Q: The site on large ribosomal subunit protein uL18, from the Patescibacteria group, is mostly strand surface with a helix alongside, mixing nonpolar side chains with charges of both signs. How can a nanobody cover the greasy parts without stranding a charge?

Target: MKTKNEKRLRRKLRIRAKVSGTKDRPRMAVFRSNTSLYVQMIDDGTGRTLMAASIKGASMVNAKKLGTDIVVLAKKHHIKAVVFDRGGYRYHGVVKVLADAVREGGLLV

Starting nanobody: QVQLVESGGGSVQAGGSLRLSCAASGYTDRIVDMAWFRQAPGKGDERVAVILTRFGKPNYADSVKGRFTISQDNAKNTVYLQMNSLKPEDTALYYCASLTVGLLSGNYDNWGQGTQVTVSS

The two are predicted to dock like this:
């Protein structure tokens, strides 16, 4: 049986061609470890990560806080829009809360 | 803190190949990107390759595209630079860098000491 991470990687490969970021509209990529939630905003043209943040504990409360925090950083760097990349995770739970918090904070998602 | 140690440098004739390694230790679960830079004598730093380690996505400078390949082994916390069809202008000190989560500018915050690559005619 394939592991949870292997199944996620297969889903990611299937959607890779449709999710790409630029300097002005970076790709907001999400990653969940066993203990943490990570987000990074990526300019895929240059391969540069424009910003990255994490929070310990992948709870709904922490996902909302992480989303709020990354929006503050994005606005300081004049980023107004992102392309959301759920990283092969299902769009619910903490991933959805993170994306909703970013949208509610004023970034075009 | 993250520590980076490069290896695999040496001398090779033009057209030859070398494989560099960069082993990361410490708080490696915070690393989001790893990159290879080079500095030739009398020149500034050039980022030749980067890999977004959580996604496995590489990006290359035009000067090395098609000749160099960056890859990773997550079990060993190591990235590699396979350098093929080497040219004398590839002669440089090659060093790796990592970007950890929590940085606002996207500037690499950990740097290795480097490994020398010399390509002779």
């Amino acid at each position: 049986m394939k592991t949870k991470n292997e199944k996620r990687l297969r889903r990611k490969l299937r959607i890779r061609a449709k999710v790409s970021g630029t300097k002005d509209r970076p790709r907001m990529a999400v990653f969940r470890s066993n203990t943490s939630l990570y987000v990074q905003m990526i300019d895929d043209g240059t391969g540069r990560t424009l910003m990255a943040a994490s929070i310990k504990g992948a709870s709904m409360v922490n996902a909302k806080k992480l989303g709020t925090d990354i929006v503050v950083l994005a606005k300081k760097h004049h980023i107004k829009a992102v392309v959301f990349d759920r990283g092969g995770y299902r769009y619910h739970g903490v991933v959805k809360v993170l994306a909703d918090a970013v949208r509610e904070g004023g970034l075009l998602v | 803190q993250v520590q980076l140690v490069e290896s695999g440098g040496g001398s090779v004739q033009a057209g030859g190949s070398l494989r560099l390694s960069c082993a990361a230790s410490g708080y490696t679960d915070r690393i989001v990107d790893m990159a290879w830079f080079r500095q030739a004598p009398g020149k500034g730093d050039e980022r030749v390759a980067v890999i977004l380690t959580r996604f496995g996505k590489p990006n290359y400078a035009d000067s090395v595209k098609g000749r160099f390949t960056i890859s990773q082994d997550n079990a060993k916390n190591t990235v590699y630079l396979q350098m093929n069809s080497l040219k004398p202008e590839d002669t440089a000190l090659y060093y790796c860098a990592s970007l950890t989560v929590g940085l606002l500018s996207g500037n690499y915050d950990n740097w290795g000491q480097g490994t020398q690559v010399t390509v002779s005619s």

A: Comparing each mutant with the parent, the best design so far, offers clues. All structures and binding effects here are computed, not measured. Numbering is sequential along each chain, with no antibody scheme.

Q: Binder L52, in CDR2, packs against target I42. What does L to E at position 52 do?

A: The mutant ranks far worse, with no reliable pose. A carboxylate probably pays to shed water beside an isoleucine that offers nothing in return.

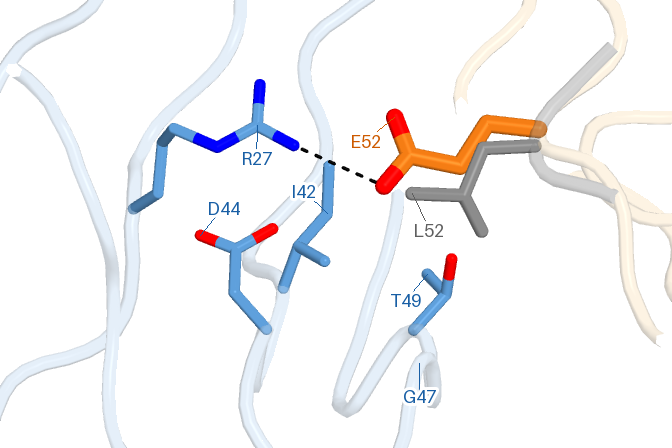
L to E at position 52 near target I42, with the old side chain gray, the new one orange and target residues blue. These views use one predicted model apiece and draw its polar contacts as dashes; the description keeps to bonds found in a majority of the models.

Q: What about D to Q at position 33, K to N at 57, G to W at 102 and L to F at 103? Binder D33 hydrogen-bonds to target T49, K57 pairs with target D44, G102 bonds backbone to backbone with target A52, and L103 grazes target M51 and A52.

A: The predicted effect is strongly negative, and no pose is convincing. Tryptophan may crowd the backbone pairing, but blame cannot be assigned to one mutation.

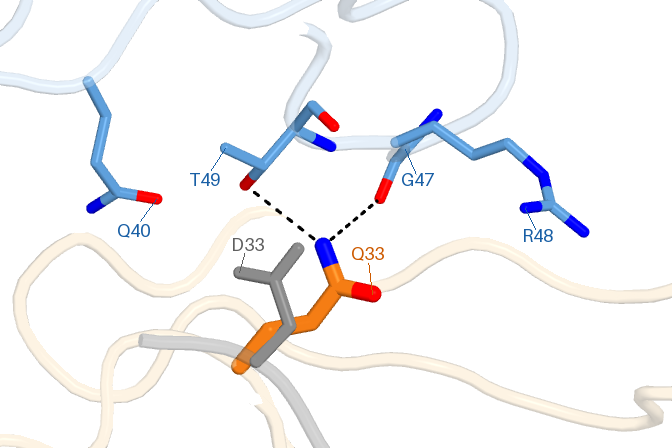
D to Q at position 33, near target Q40 and T49.

Q: And L to S at position 52, the leucine on target I42?

A: It ranks worse, and its placement is uncertain. Serine is likely too small and polar to cover I42.

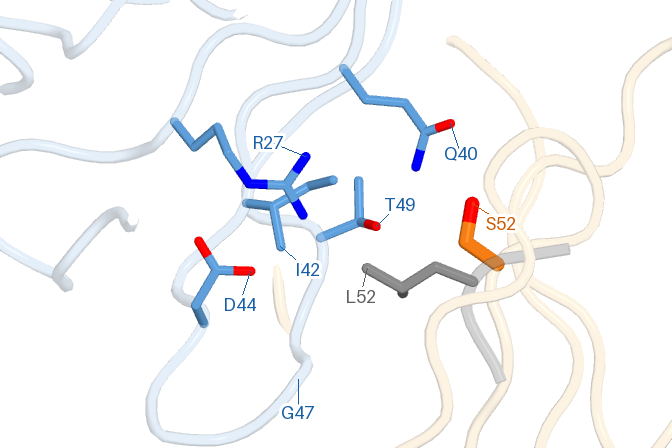
L to S at position 52, near target I42 and G47.

Q: Binder N59 rests on target G47. How does N to L at position 59 fare?

A: It is predicted to destabilize the complex, leaving no dependable pose. The target loop here presents backbone polar groups, which may suit an amide better than leucine.

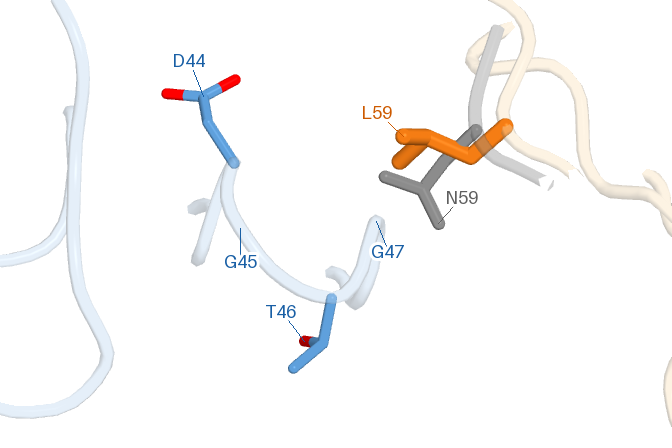
N to L at position 59, beside target D44 through G47.

Q: Binder R54 lies against target F31 and Y38. What follows from R to K at position 54?

A: The modelled interface improves greatly, and this mutant becomes the parent. Lysine touches the same two rings, so the contacts alone don't explain the gain.

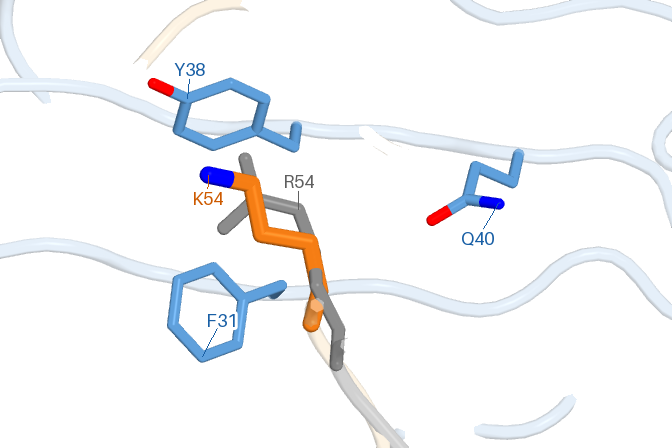
R to K at position 54, near target F31 and Y38.

Q: Take V to I at position 50, L to D at 52, L to R at 99 and G to K at 102. The old residues meet target G47, I42, T49 and A52, respectively.

A: Together they rank far worse, without a credible pose. Aspartate may repeat glutamate's trouble at 52, though the other mutations could contribute.

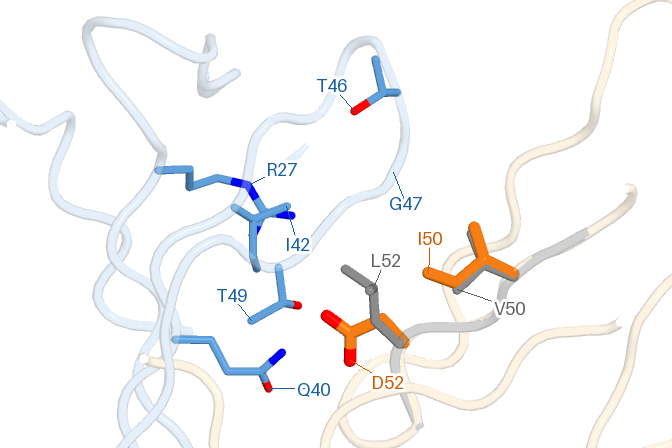
L to D at position 52 and V to I at 50, laid onto the parent's pose near target I42 and G47.

Q: In CDR3, binder V101 nestles among target Y38, A52, A53 and S54. What of V to Q at position 101?

A: The modelled interface deteriorates sharply, and no trustworthy pose remains. This niche seems to need something compact and nonpolar, while glutamine is longer and polar.

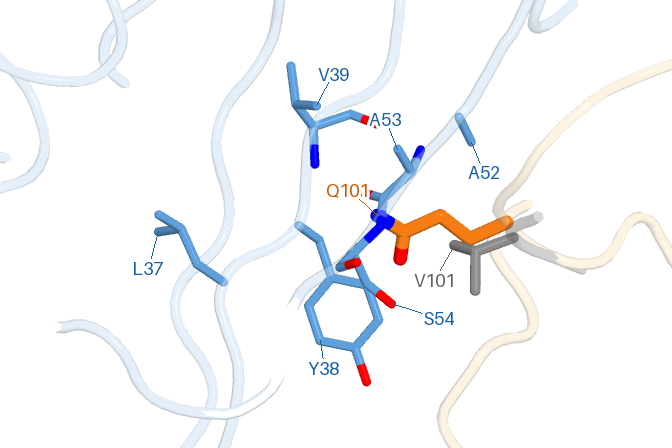
V to Q at position 101, laid onto the parent's pose near target Y38 and A52.

Q: What does L to F at position 52 do, where leucine covers target I42?

A: The rank is about the same, so the parent stays. The ring touches I42 and also target G47, but binder V50 loses G47, perhaps an even trade.

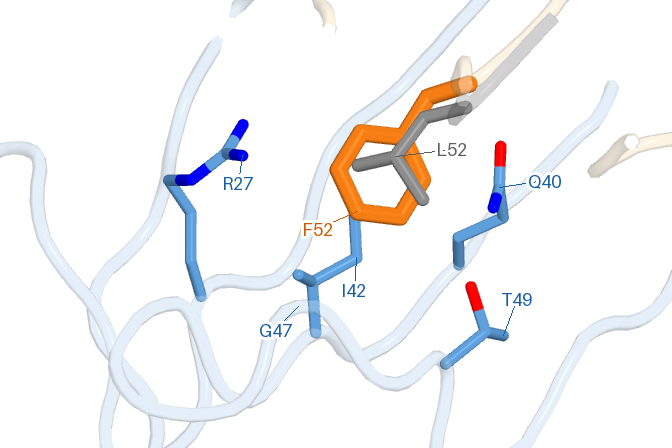
L to F at position 52, near target I42 and G47.

Q: Suppose L to F at position 52 comes with F to D at 55, L to D at 104 and G to S at 106. Besides L52 on I42, binder F55 packs against target A29, V30, F31 and Q40, L104 touches target L73, and G106 makes a backbone hydrogen bond to target R48.

A: The predicted effect is positive, and all four carry forward. Binder D55 forms a salt bridge with target R27, despite nearby target D85. Binder D104 keeps L73, pairs with target K76 and hydrogen-bonds to target H77. F52 covers I42 and G47, while S106 brushes target T49 and L50. Binder K57 switches from target D44 to D85, and N59 bonds to the D44 backbone. The new charge pairs plausibly help, but only F52 has appeared alone, and it was neutral.

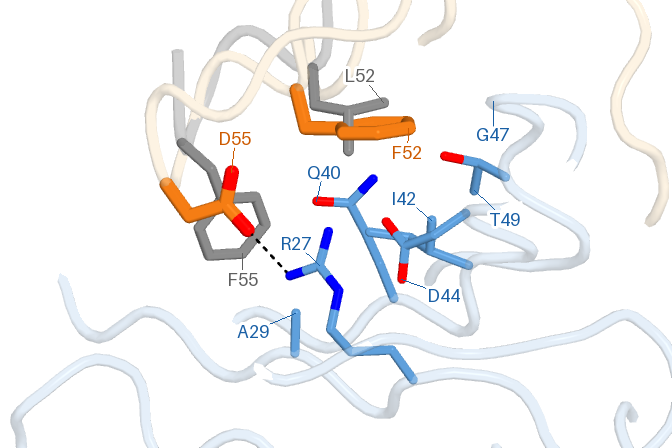
F to D at position 55 and L to F at 52, near target R27, A29 and I42.

Q: What about D to E at position 33, K to F at 54 and S to D at 106? Binder D33 now bonds to target Q40 and T49, K54 lies on F31 and Y38, and S106 skims T49 and L50.

A: This set is predicted to destabilize the complex severely. The pose shifts: E33 holds T49 but loses Q40, F54 keeps both rings, and D106 finds no steady partner. Binder D29 loses its backbone bond to target Y38, and K57 its salt bridge. The longer acid may push the chains out of alignment, though it is not isolated.

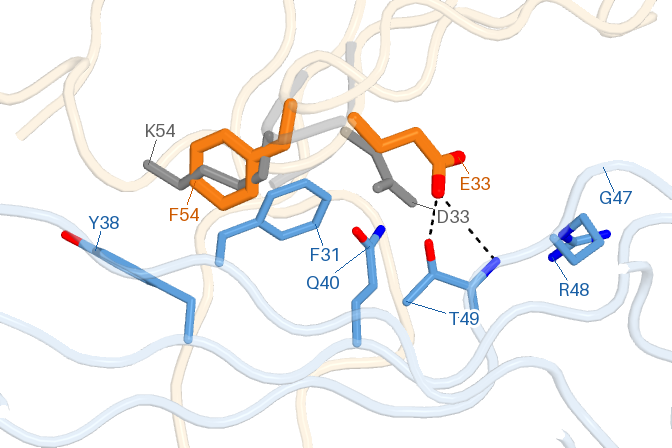
D to E at position 33 and K to F at 54, near target F31, Y38, Q40 and T49.

Q: Binder F52 sits on target I42 and G47. How does F to W at position 52 compare?

A: It ranks worse. Tryptophan keeps both contacts and adds a hydrogen bond to target T49, so the contacts don't account for the loss. Its bulk may strain the fit.

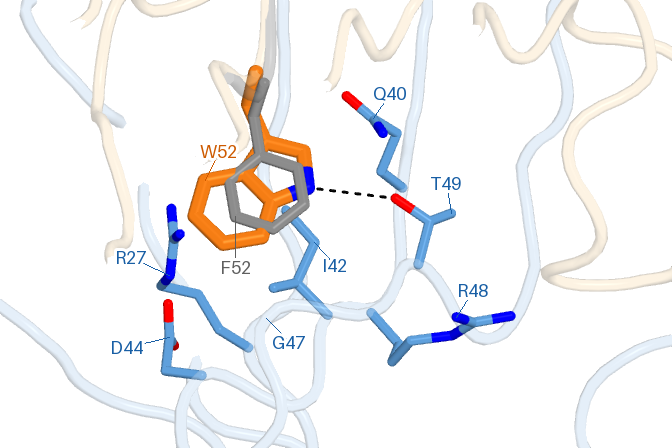
F to W at position 52, near target I42, G47 and T49.

Q: And L to I at position 99, where leucine leans on target T49?

A: The predicted effect is roughly neutral, and the parent is kept. Isoleucine only grazes T49, while CDR2 gains contacts with target K12 and R16 and loses the salt bridge to D85. These shifts may cancel.

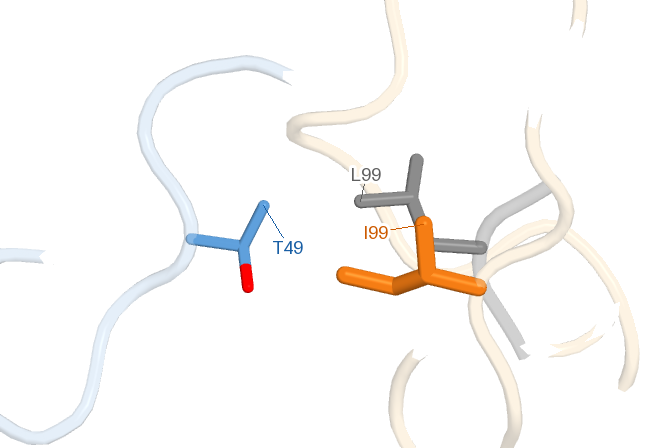
L to I at position 99, beside target T49.

Q: Consider D to Y at position 33, F to L at 52 and S to R at 105. Binder D33 bonds to target Q40 and T49, F52 covers I42 and G47, and S105 lightly touches T49 and L50.

A: The modelled interface deteriorates badly, with no reliable pose. Leucine served at 52 earlier, so suspicion falls on the bulky tyrosine or arginine.

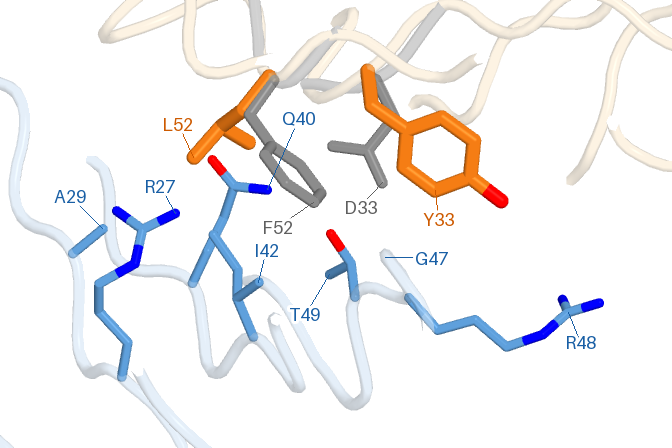
D to Y at position 33 and F to L at 52, laid onto the parent's pose near target Q40, I42 and T49.

Q: Binder V32 packs against target Q40. What does V to L at position 32 bring?

A: The modelled interface is essentially unchanged, and valine stays. Leucine also meets Q40, suggesting some spare room.

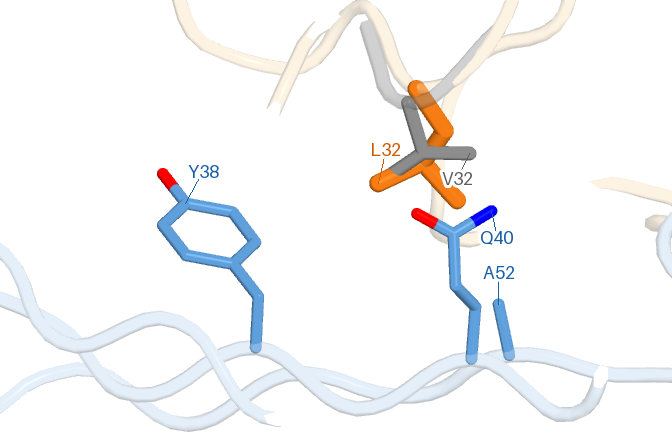
V to L at position 32, near target Q40.

Q: What about P to T at position 58, L to I at 99 and S to L at 105? Binder P58 has no steady target contact, L99 leans on T49, and S105 brushes T49 and L50.

A: The combination is predicted to stabilize the complex and becomes the parent. L105 packs against target H77, while T58 still has no steady partner and I99 grazes T49. Binder V32, K57 and S106 gain packing with target A52, R27 and T49, respectively. I99 was neutral alone, so leucine reaching the helix is a plausible cause, though T58 may contribute.

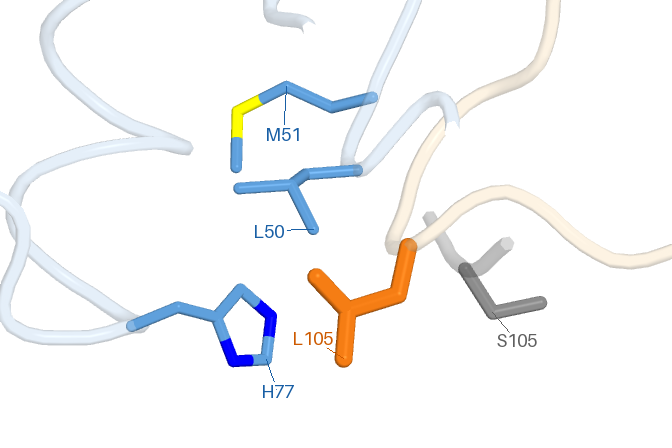
S to L at position 105, near target L50, M51 and H77.

Q: With binder L105 on target H77, what does L to T at position 105 do?

A: It ranks worse. Threonine loses H77 and only skims target T49 through A52. Binder G102 loses its backbone bond, and V32 and S106 lose packing. Leucine's nonpolar reach probably helps seat CDR3.

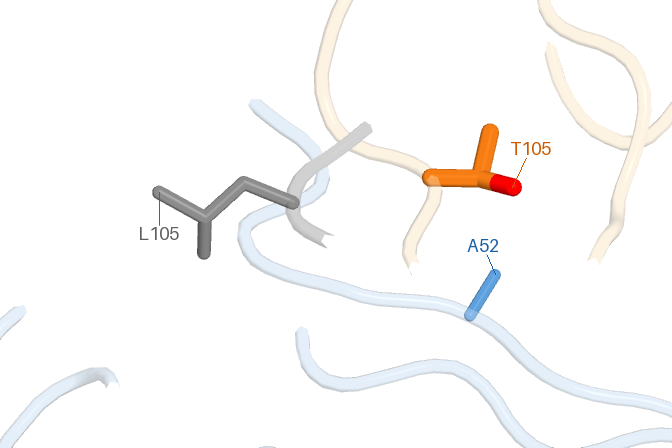
L to T at position 105 near target A52, with the parent laid onto the mutant's pose.

Q: Which design ranks best overall?

A: The parent carrying F52, K54, D55, T58, I99, D104, L105 and S106. It ranks far better than the start, with a confidently predicted interface.

Final nanobody: QVQLVESGGGSVQAGGSLRLSCAASGYTDRIVDMAWFRQAPGKGDERVAVIFTKDGKTNYADSVKGRFTISQDNAKNTVYLQMNSLKPEDTALYYCASITVGLDLSNYDNWGQGTQVTVSS

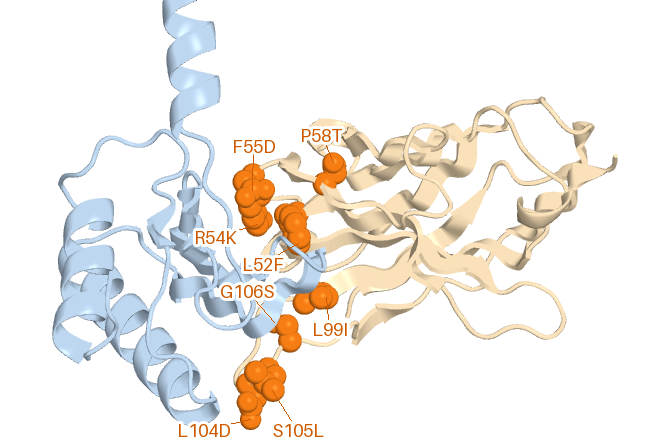
The final complex, with the target pale blue, the binder pale orange and side chains that differ from the start as orange spheres.

Q: What does this target want from a binder?

A: The predictions favor leucine or phenylalanine at binder position 52 over target I42, lysine at 54 against F31 and Y38, compact valine at 101 beside Y38 and A52, leucine at 105 on H77, and asparagine at 59 by the target loop.

With evidence only from combined mutations, they also favor aspartates at binder 55 and 104 facing target R27 and K76, D33 bonding to Q40 and T49, and G102 pairing with the A52 backbone. Positions 32 and 99 tolerate a similar nonpolar side chain.

They disfavor acidic, small polar or oversized residues at 52, leucine at 59, glutamine at 101 and threonine at 105. An added hydrogen bond does not by itself promise stronger predicted binding.